Side-chain swaps in a minibinder against a DnaB-like domain

The target is the DNA helicase DnaB-like N-terminal domain-containing protein from Mesobacillus zeae.

Target sequence: MKMEGQGCAGLSIFYEEGECMENCEGAVLEAEENFVGMLLLFPERVRECIIAADQLVCGKLRRLFEVILSLDEQGIPVDVFSIVSEVGTEKLESIGGIRYMVDIAVKVPFDANFYDCQYIVSDFDWQRRRE

Starting binder: QRSEEEEREEEMRYIERLIEFFIRVSIFIAAMAQEEEDEEEEEEVEELLEEAIEAIRARVERFRARLSQ

Backbone model:
């Protein structure tokens, strides 16, 4: 017997309604926000990242993830101060400002799974590349 | 199969990190507000802090409810 639950999750689009695609995009954004939000709370988990920044769809989250990866590569502890210093105050809006970082950090569900969020992002990236 | 104890420990870790994150953000915002004399930015800072405090309080209250069960 073959259970295709995991494989079907990335292909559950195109019923006759656009709602399915809109819900898939919302779920991907939520996964991206939870993933980056967990990195803001648990920056040491950067070592557990299996996705790259260019796989994220949201520009602000992609940029923020790039900054986090850069700081880690430099051996600089990741926090609000180091993130702002790396981005520069004149470009802070490119990551949504301090407000956006607070928003995604406080919204992280305590039962969020760091790897599941990354799998959702990766599956959607694969789907996009196939067209 | 995760025990209730493991779930409480995980939730406690998230709460502790969220409080630590908020403290660092508060320090950063206070430093920025001290350099900025703009009344509009001071109001924005106050609103952000109030929202964060409410979000943290809600998570702490959920945690307390789980402890009392």

All the structures and effects we discuss are computed predictions rather than measurements, and real binding may differ.

1. We begin with F21E, and the predicted hold on the target is far looser. In the starting binder, our first reference, Phe21 lies against the target's Leu40, Leu41, Met101, Val102 and Ala105. With glutamate, the binder cannot be placed reliably. Burying a charge in such a hydrophobic patch is probably too costly.

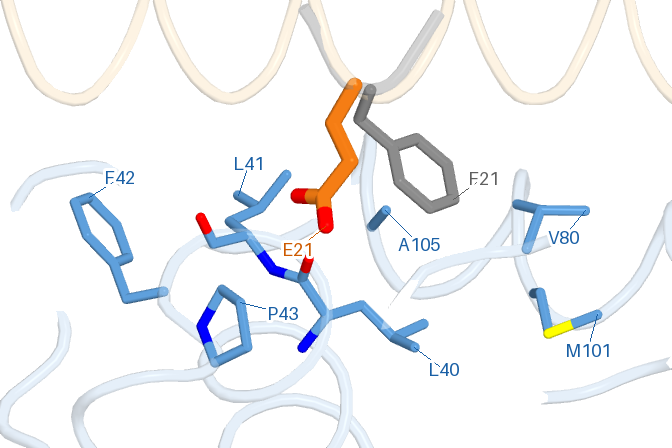
F21E, overlaid on the earlier pose near target Leu40, Leu41, Met101 and Ala105, with the old side chain gray, the new one orange and target residues blue. Throughout, dashed lines are the polar contacts of just the one model drawn; only those that persist from model to model count as bonds in the text.

2. Together, L18V and E51K are predicted to make the binder bind worse. Binder Leu18 touches the target's Leu41 and Val106, while the shorter valine reaches only Leu41. Binder Glu51 forms a salt bridge with target Arg99, which the like-charged lysine only grazes. Either loss could be responsible, and we keep the reference.

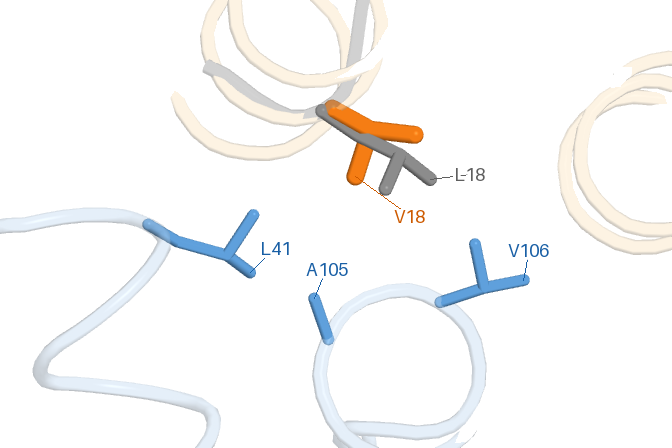
L18V beside target Leu41, Ala105 and Val106.

3. Introducing I29L and V45Y improves predicted binding. Binder Ile29 only brushes target Ile98, whereas leucine settles against it. Position 45 has no lasting target contact with either side chain. Better hydrophobic packing at 29 is plausible, but other contacts shift too, and we cannot divide the credit. This mutant becomes the reference.

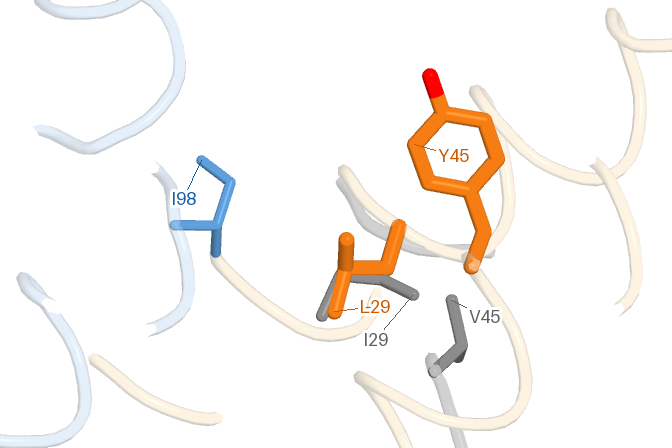
I29L and V45Y, with target Ile98.

4. If we make R17H, binding is likely to be poorer. Binder Arg17 rests on the target's Leu41 and Phe42, hydrogen-bonds to the Leu41 backbone and forms a salt bridge with target Glu44. Histidine, shorter and mostly neutral, keeps all of these except the salt bridge. That suggests the charge pair matters, and arginine stays.

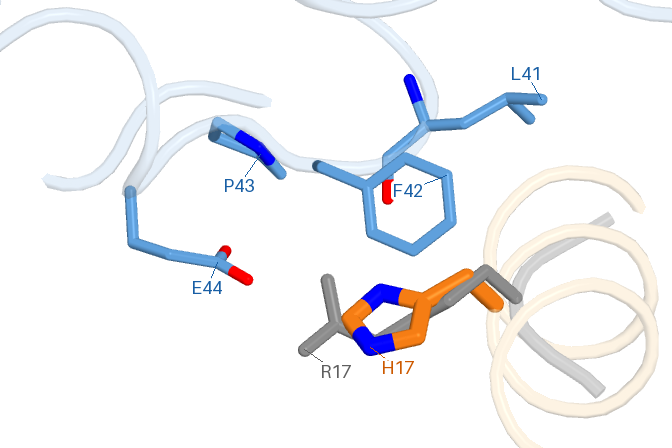
R17H near target Leu41, Phe42 and Glu44.

5. The mutant containing Y14T is expected to bind about as tightly as the reference. Binder Tyr14 touches the target's Leu41, Val108 and Phe110 and hydrogen-bonds to the backbone of Ala105, Val106 and Val108. Threonine just skims target Leu41, Phe42 and Val108. Perhaps other contacts compensate, since binder Arg59 gains backbone hydrogen bonds to target Val106 and Val108, and binder Leu48 regains target Val102. The reference is unchanged.

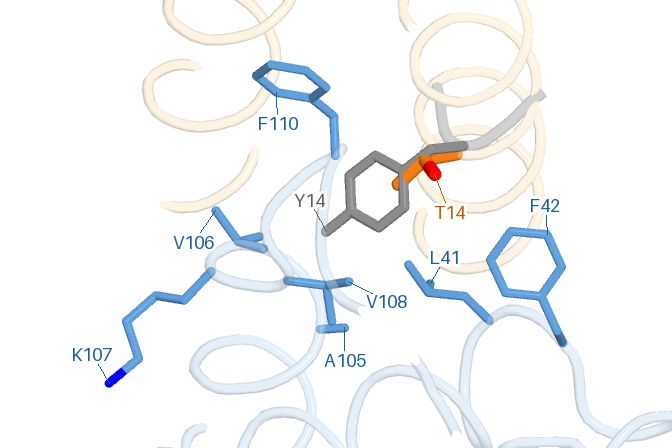
Y14T among target Leu41, Phe42, Ala105, Val106, Val108 and Phe110.

6. After R8L, predicted binding improves. Neither arginine nor leucine at binder position 8 makes steady contact with the target, so any effect is presumably indirect. Elsewhere, binder Arg24, Phe28 and Leu48 pick up target Phe81, Val80 and Val102, respectively, while some other packing is lost. The contacts do not tell us why. We take this mutant as the reference.

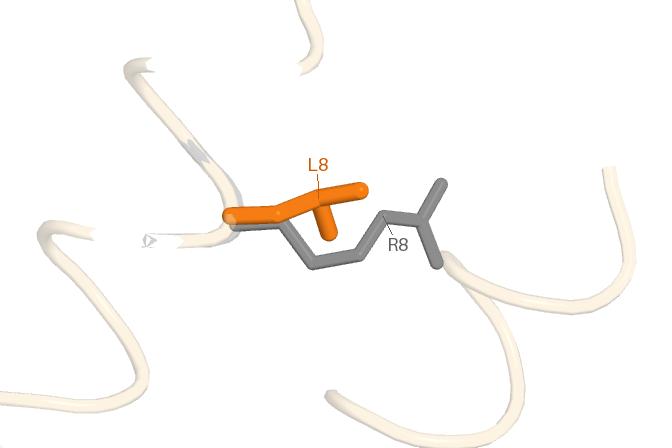
R8L, with no target residue close enough to be drawn.

7. Next is R24E, and the modelled hold is looser. Binder Arg24 forms a salt bridge with target Asp79 and leans on target Phe81. Glutamate instead touches the target's Asp79 and Val80 and hydrogen-bonds to the Val80 backbone. That bond apparently cannot make up for setting two negative charges side by side, so we keep arginine.

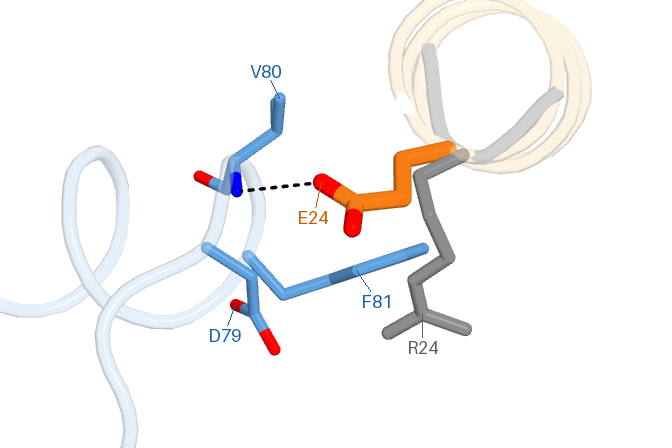
R24E beside target Asp79, Val80 and Phe81.

8. L48H is predicted to make the binder bind worse. Leu48, on the binder's second helix, fits against the target's Ile98, Arg99 and Val102. Histidine touches and hydrogen-bonds to Arg99 but loses both hydrophobic partners. The site seems to value aliphatic packing over an extra polar bond, and leucine stays.

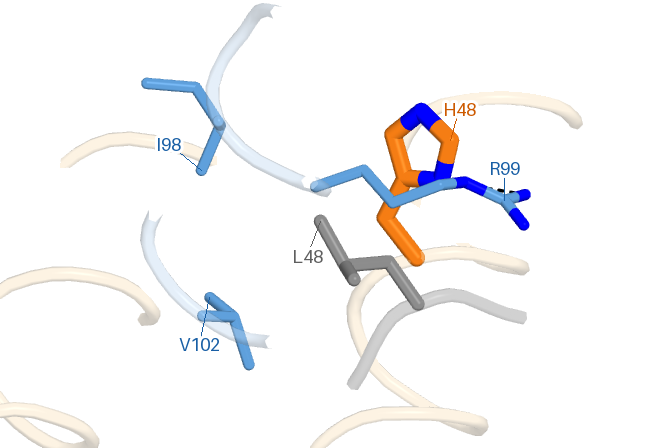
L48H near target Ile98, Arg99 and Val102.

9. Introducing L29K severely impairs predicted binding. In the current reference, binder Leu29 only grazes target Ile98, and lysine has no steady contact at all. Binder Leu48 also loses Ile98, and binder Arg24 loses target Phe81, although binder Val25 now reaches Ile98. So small a direct loss hardly explains the result; a charge here may unsettle the surrounding hydrophobic packing. We retain leucine.

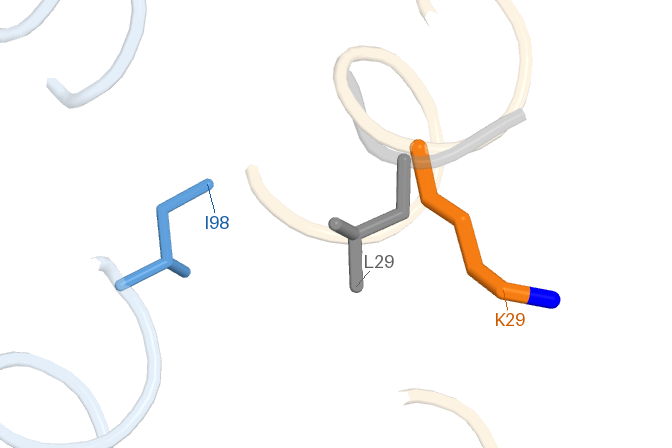
L29K with target Ile98.

10. With E11A, binding is likely to be poorer. Both glutamate and alanine at binder position 11 touch target Phe110. Around that ring, binder Ile15 and Arg59 gain contact and binder Arg66 loses it, while binder Leu18 slips off target Ala105. These shifts offer no clear explanation, and the reference stands.

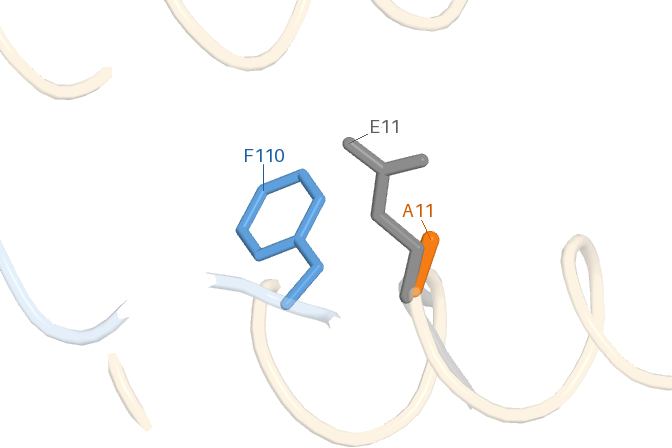
E11A beside target Phe110.

11. The mutant containing R24F and L48K is expected to bind far more loosely. It yields no trustworthy pose, so we can only reason from the old contacts. Phenylalanine cannot reproduce binder Arg24's salt bridge with target Asp79. Lysine at 48 would bring a positive charge beside target Arg99 and the hydrophobic Ile98 and Val102. Either or both could be to blame, and we keep neither.

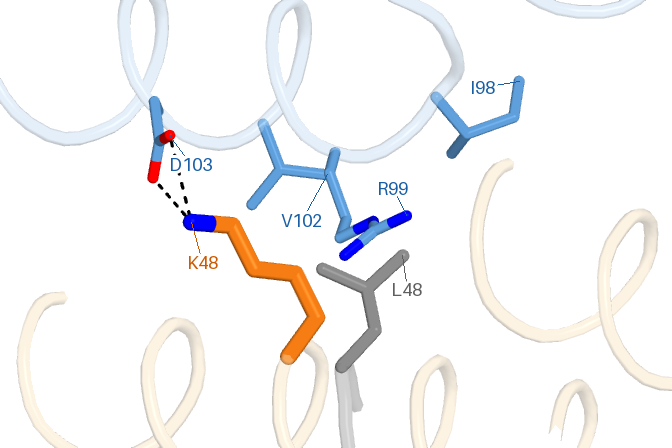
L48K near target Ile98, Arg99, Val102 and Asp103.

12. After L48W, predicted binding deteriorates sharply. Tryptophan keeps binder Leu48's contacts with target Arg99 and Val102 but loses Ile98, and binder Glu51 loses its salt bridge with Arg99. Binder Tyr14 gains hydrogen bonds to the target backbone without rescuing the mutant. Hydrophobicity alone seems insufficient at 48, where leucine's size and shape probably matter too. Leucine stays.

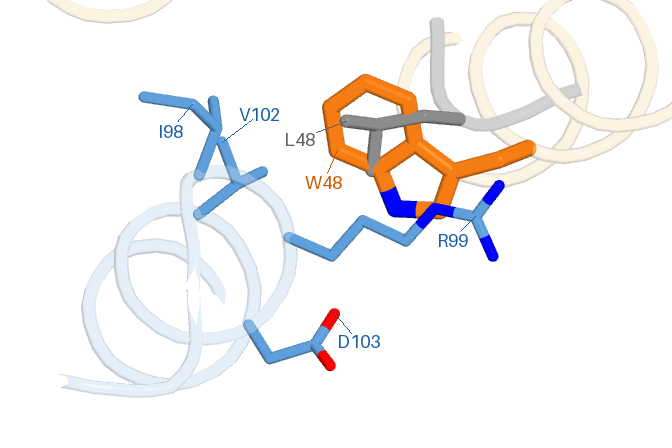
L48W near target Ile98, Arg99, Val102 and Asp103.

13. Now we make E7I, and the predicted hold is neither appreciably tighter nor looser. Binder Glu7, early in the first helix, only brushes target Phe110, and isoleucine finds no lasting partner. There is probably little to gain or lose at this edge of the interface. We leave the reference alone.

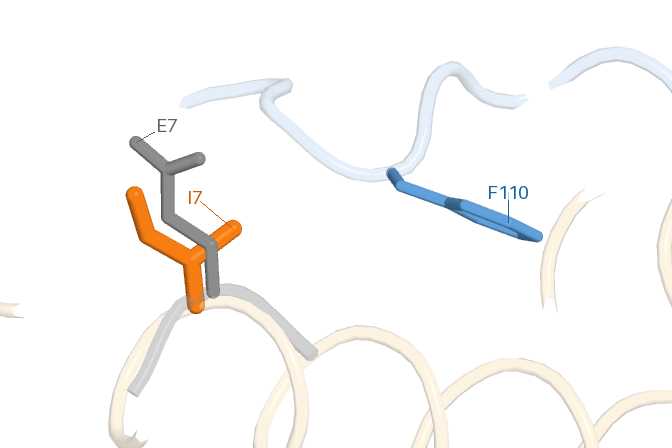
E7I with target Phe110.

14. Y14T, made this time in the reference carrying Leu8, is predicted to make the binder bind better. Here binder Tyr14 touches the target's Met38, Phe42, Val108 and Phe110, and threonine again just skims Leu41, Phe42 and Val108. Fewer contacts do not explain a gain. Notice, though, that this tyrosine lacks the backbone hydrogen bonds it made in mutant 5's reference, so giving it up may cost less. This mutant becomes the reference.

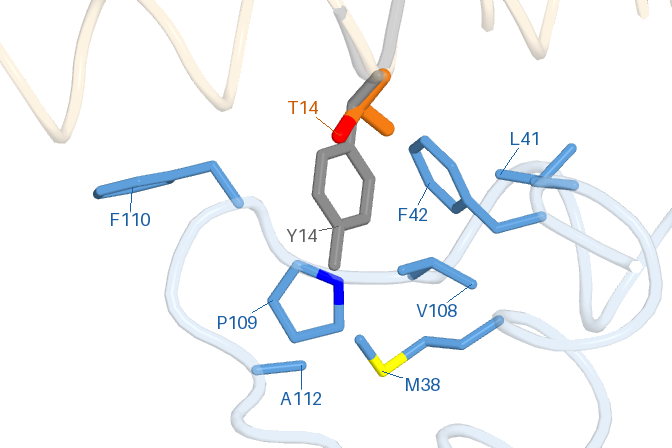
Y14T among target Met38, Leu41, Phe42, Val108 and Phe110.

15. Introducing M32H has no clear effect on predicted binding. Binder Met32 has no steady target contact, while histidine reaches target Thr89. An added contact at the rim evidently need not bring a benefit, and we do not carry it forward.

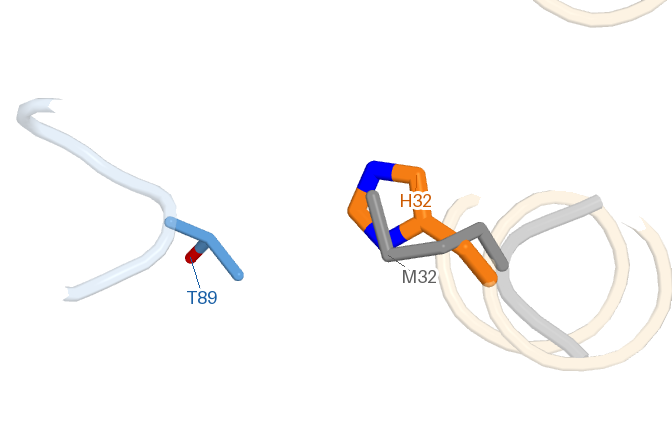
M32H beside target Thr89.

16. If we make F28Q, binding is likely to be comparable. Binder Phe28 lies against the target's Val80, Phe81, Val84 and Ile98, and glutamine keeps all but Ile98. Binder Arg24 trades its salt bridge with target Asp79 for simple contact, while binder Phe21 gains target Leu40 and Val80. These changes may balance out, and the aromatic ring at 28 appears dispensable. The reference stands.

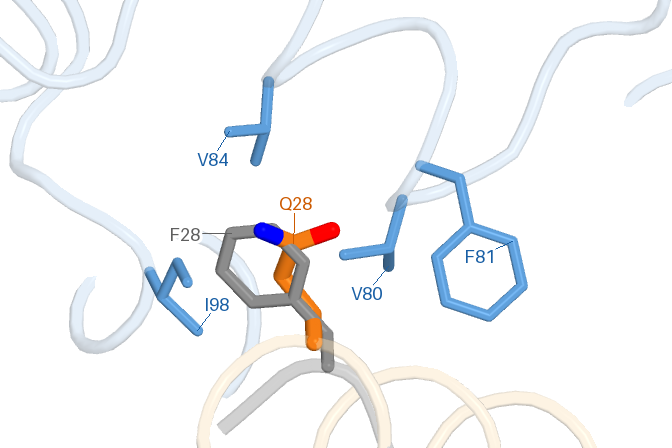
F28Q among target Val80, Phe81, Val84 and Ile98.

17. The mutant containing E11K and E46A is expected to bind far more loosely. Binder Lys11 touches target Phe110 just as glutamate does, and position 46 has no steady target contact before or after. Binder Arg24 loses target Phe81 and binder Leu48 loses target Val102, but other contacts appear. The loss fits the earlier preference for glutamate at 11, though we cannot separate the swaps or account for its size. We keep neither.

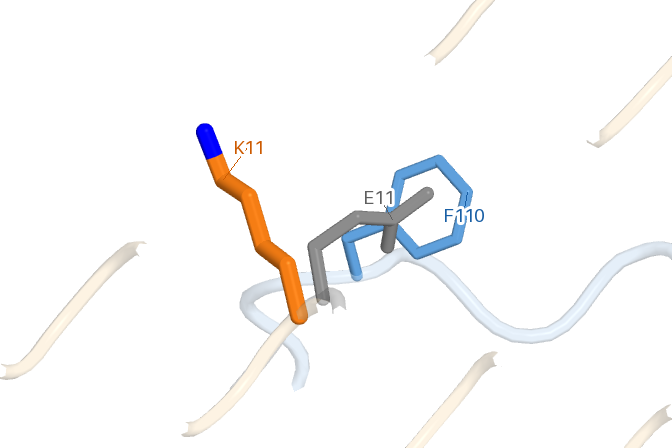
E11K beside target Phe110.

Our best design is therefore mutant 14, carrying R8L, Y14T, I29L and V45Y. It is predicted to bind far better than the starting binder, with a confidently modelled interface.

Final binder: QRSEEEELEEEMRTIERLIEFFIRVSIFLAAMAQEEEDEEEEEEYEELLEEAIEAIRARVERFRARLSQ

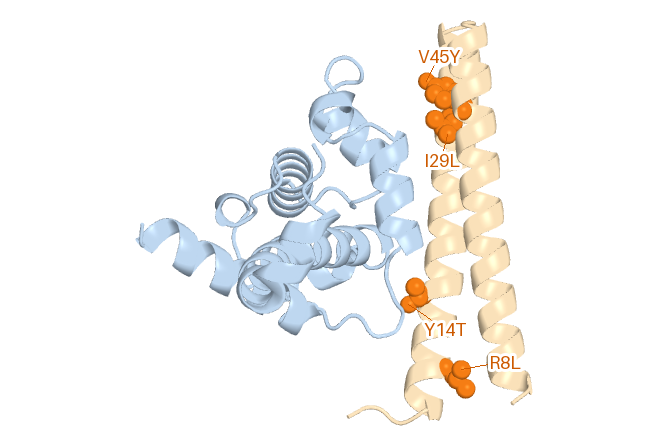
The whole final complex, with the target pale blue, the binder pale orange and the side chains that differ from the start as orange spheres.

So what does this target want? The predictions favor a hydrophobic center, with binder Phe21 and Leu18 covering the target's Leu41, Met101, Val102, Ala105 and Val106, and leucines at binder positions 29 and 48 meeting target Ile98. Binder Val25, Ile27 and Ala55 add packing, though we have not varied them. Around that center, the predictions favor complementary charges: binder Arg17 for target Glu44, binder Arg24 for target Asp79, and probably binder Glu51 for target Arg99. The support for Leu18 and Glu51 comes only from a double mutant.

Glutamate is preferred at binder position 11 and leucine at 8, for reasons the contacts leave open, and threonine at 14 helps in the Leu8 background. Positions 7, 28 and 32 tolerate the swaps tried. The predictions advise against a charge at 21 or 29, an acid at 24 facing target Asp79, and polar or oversized side chains at 48.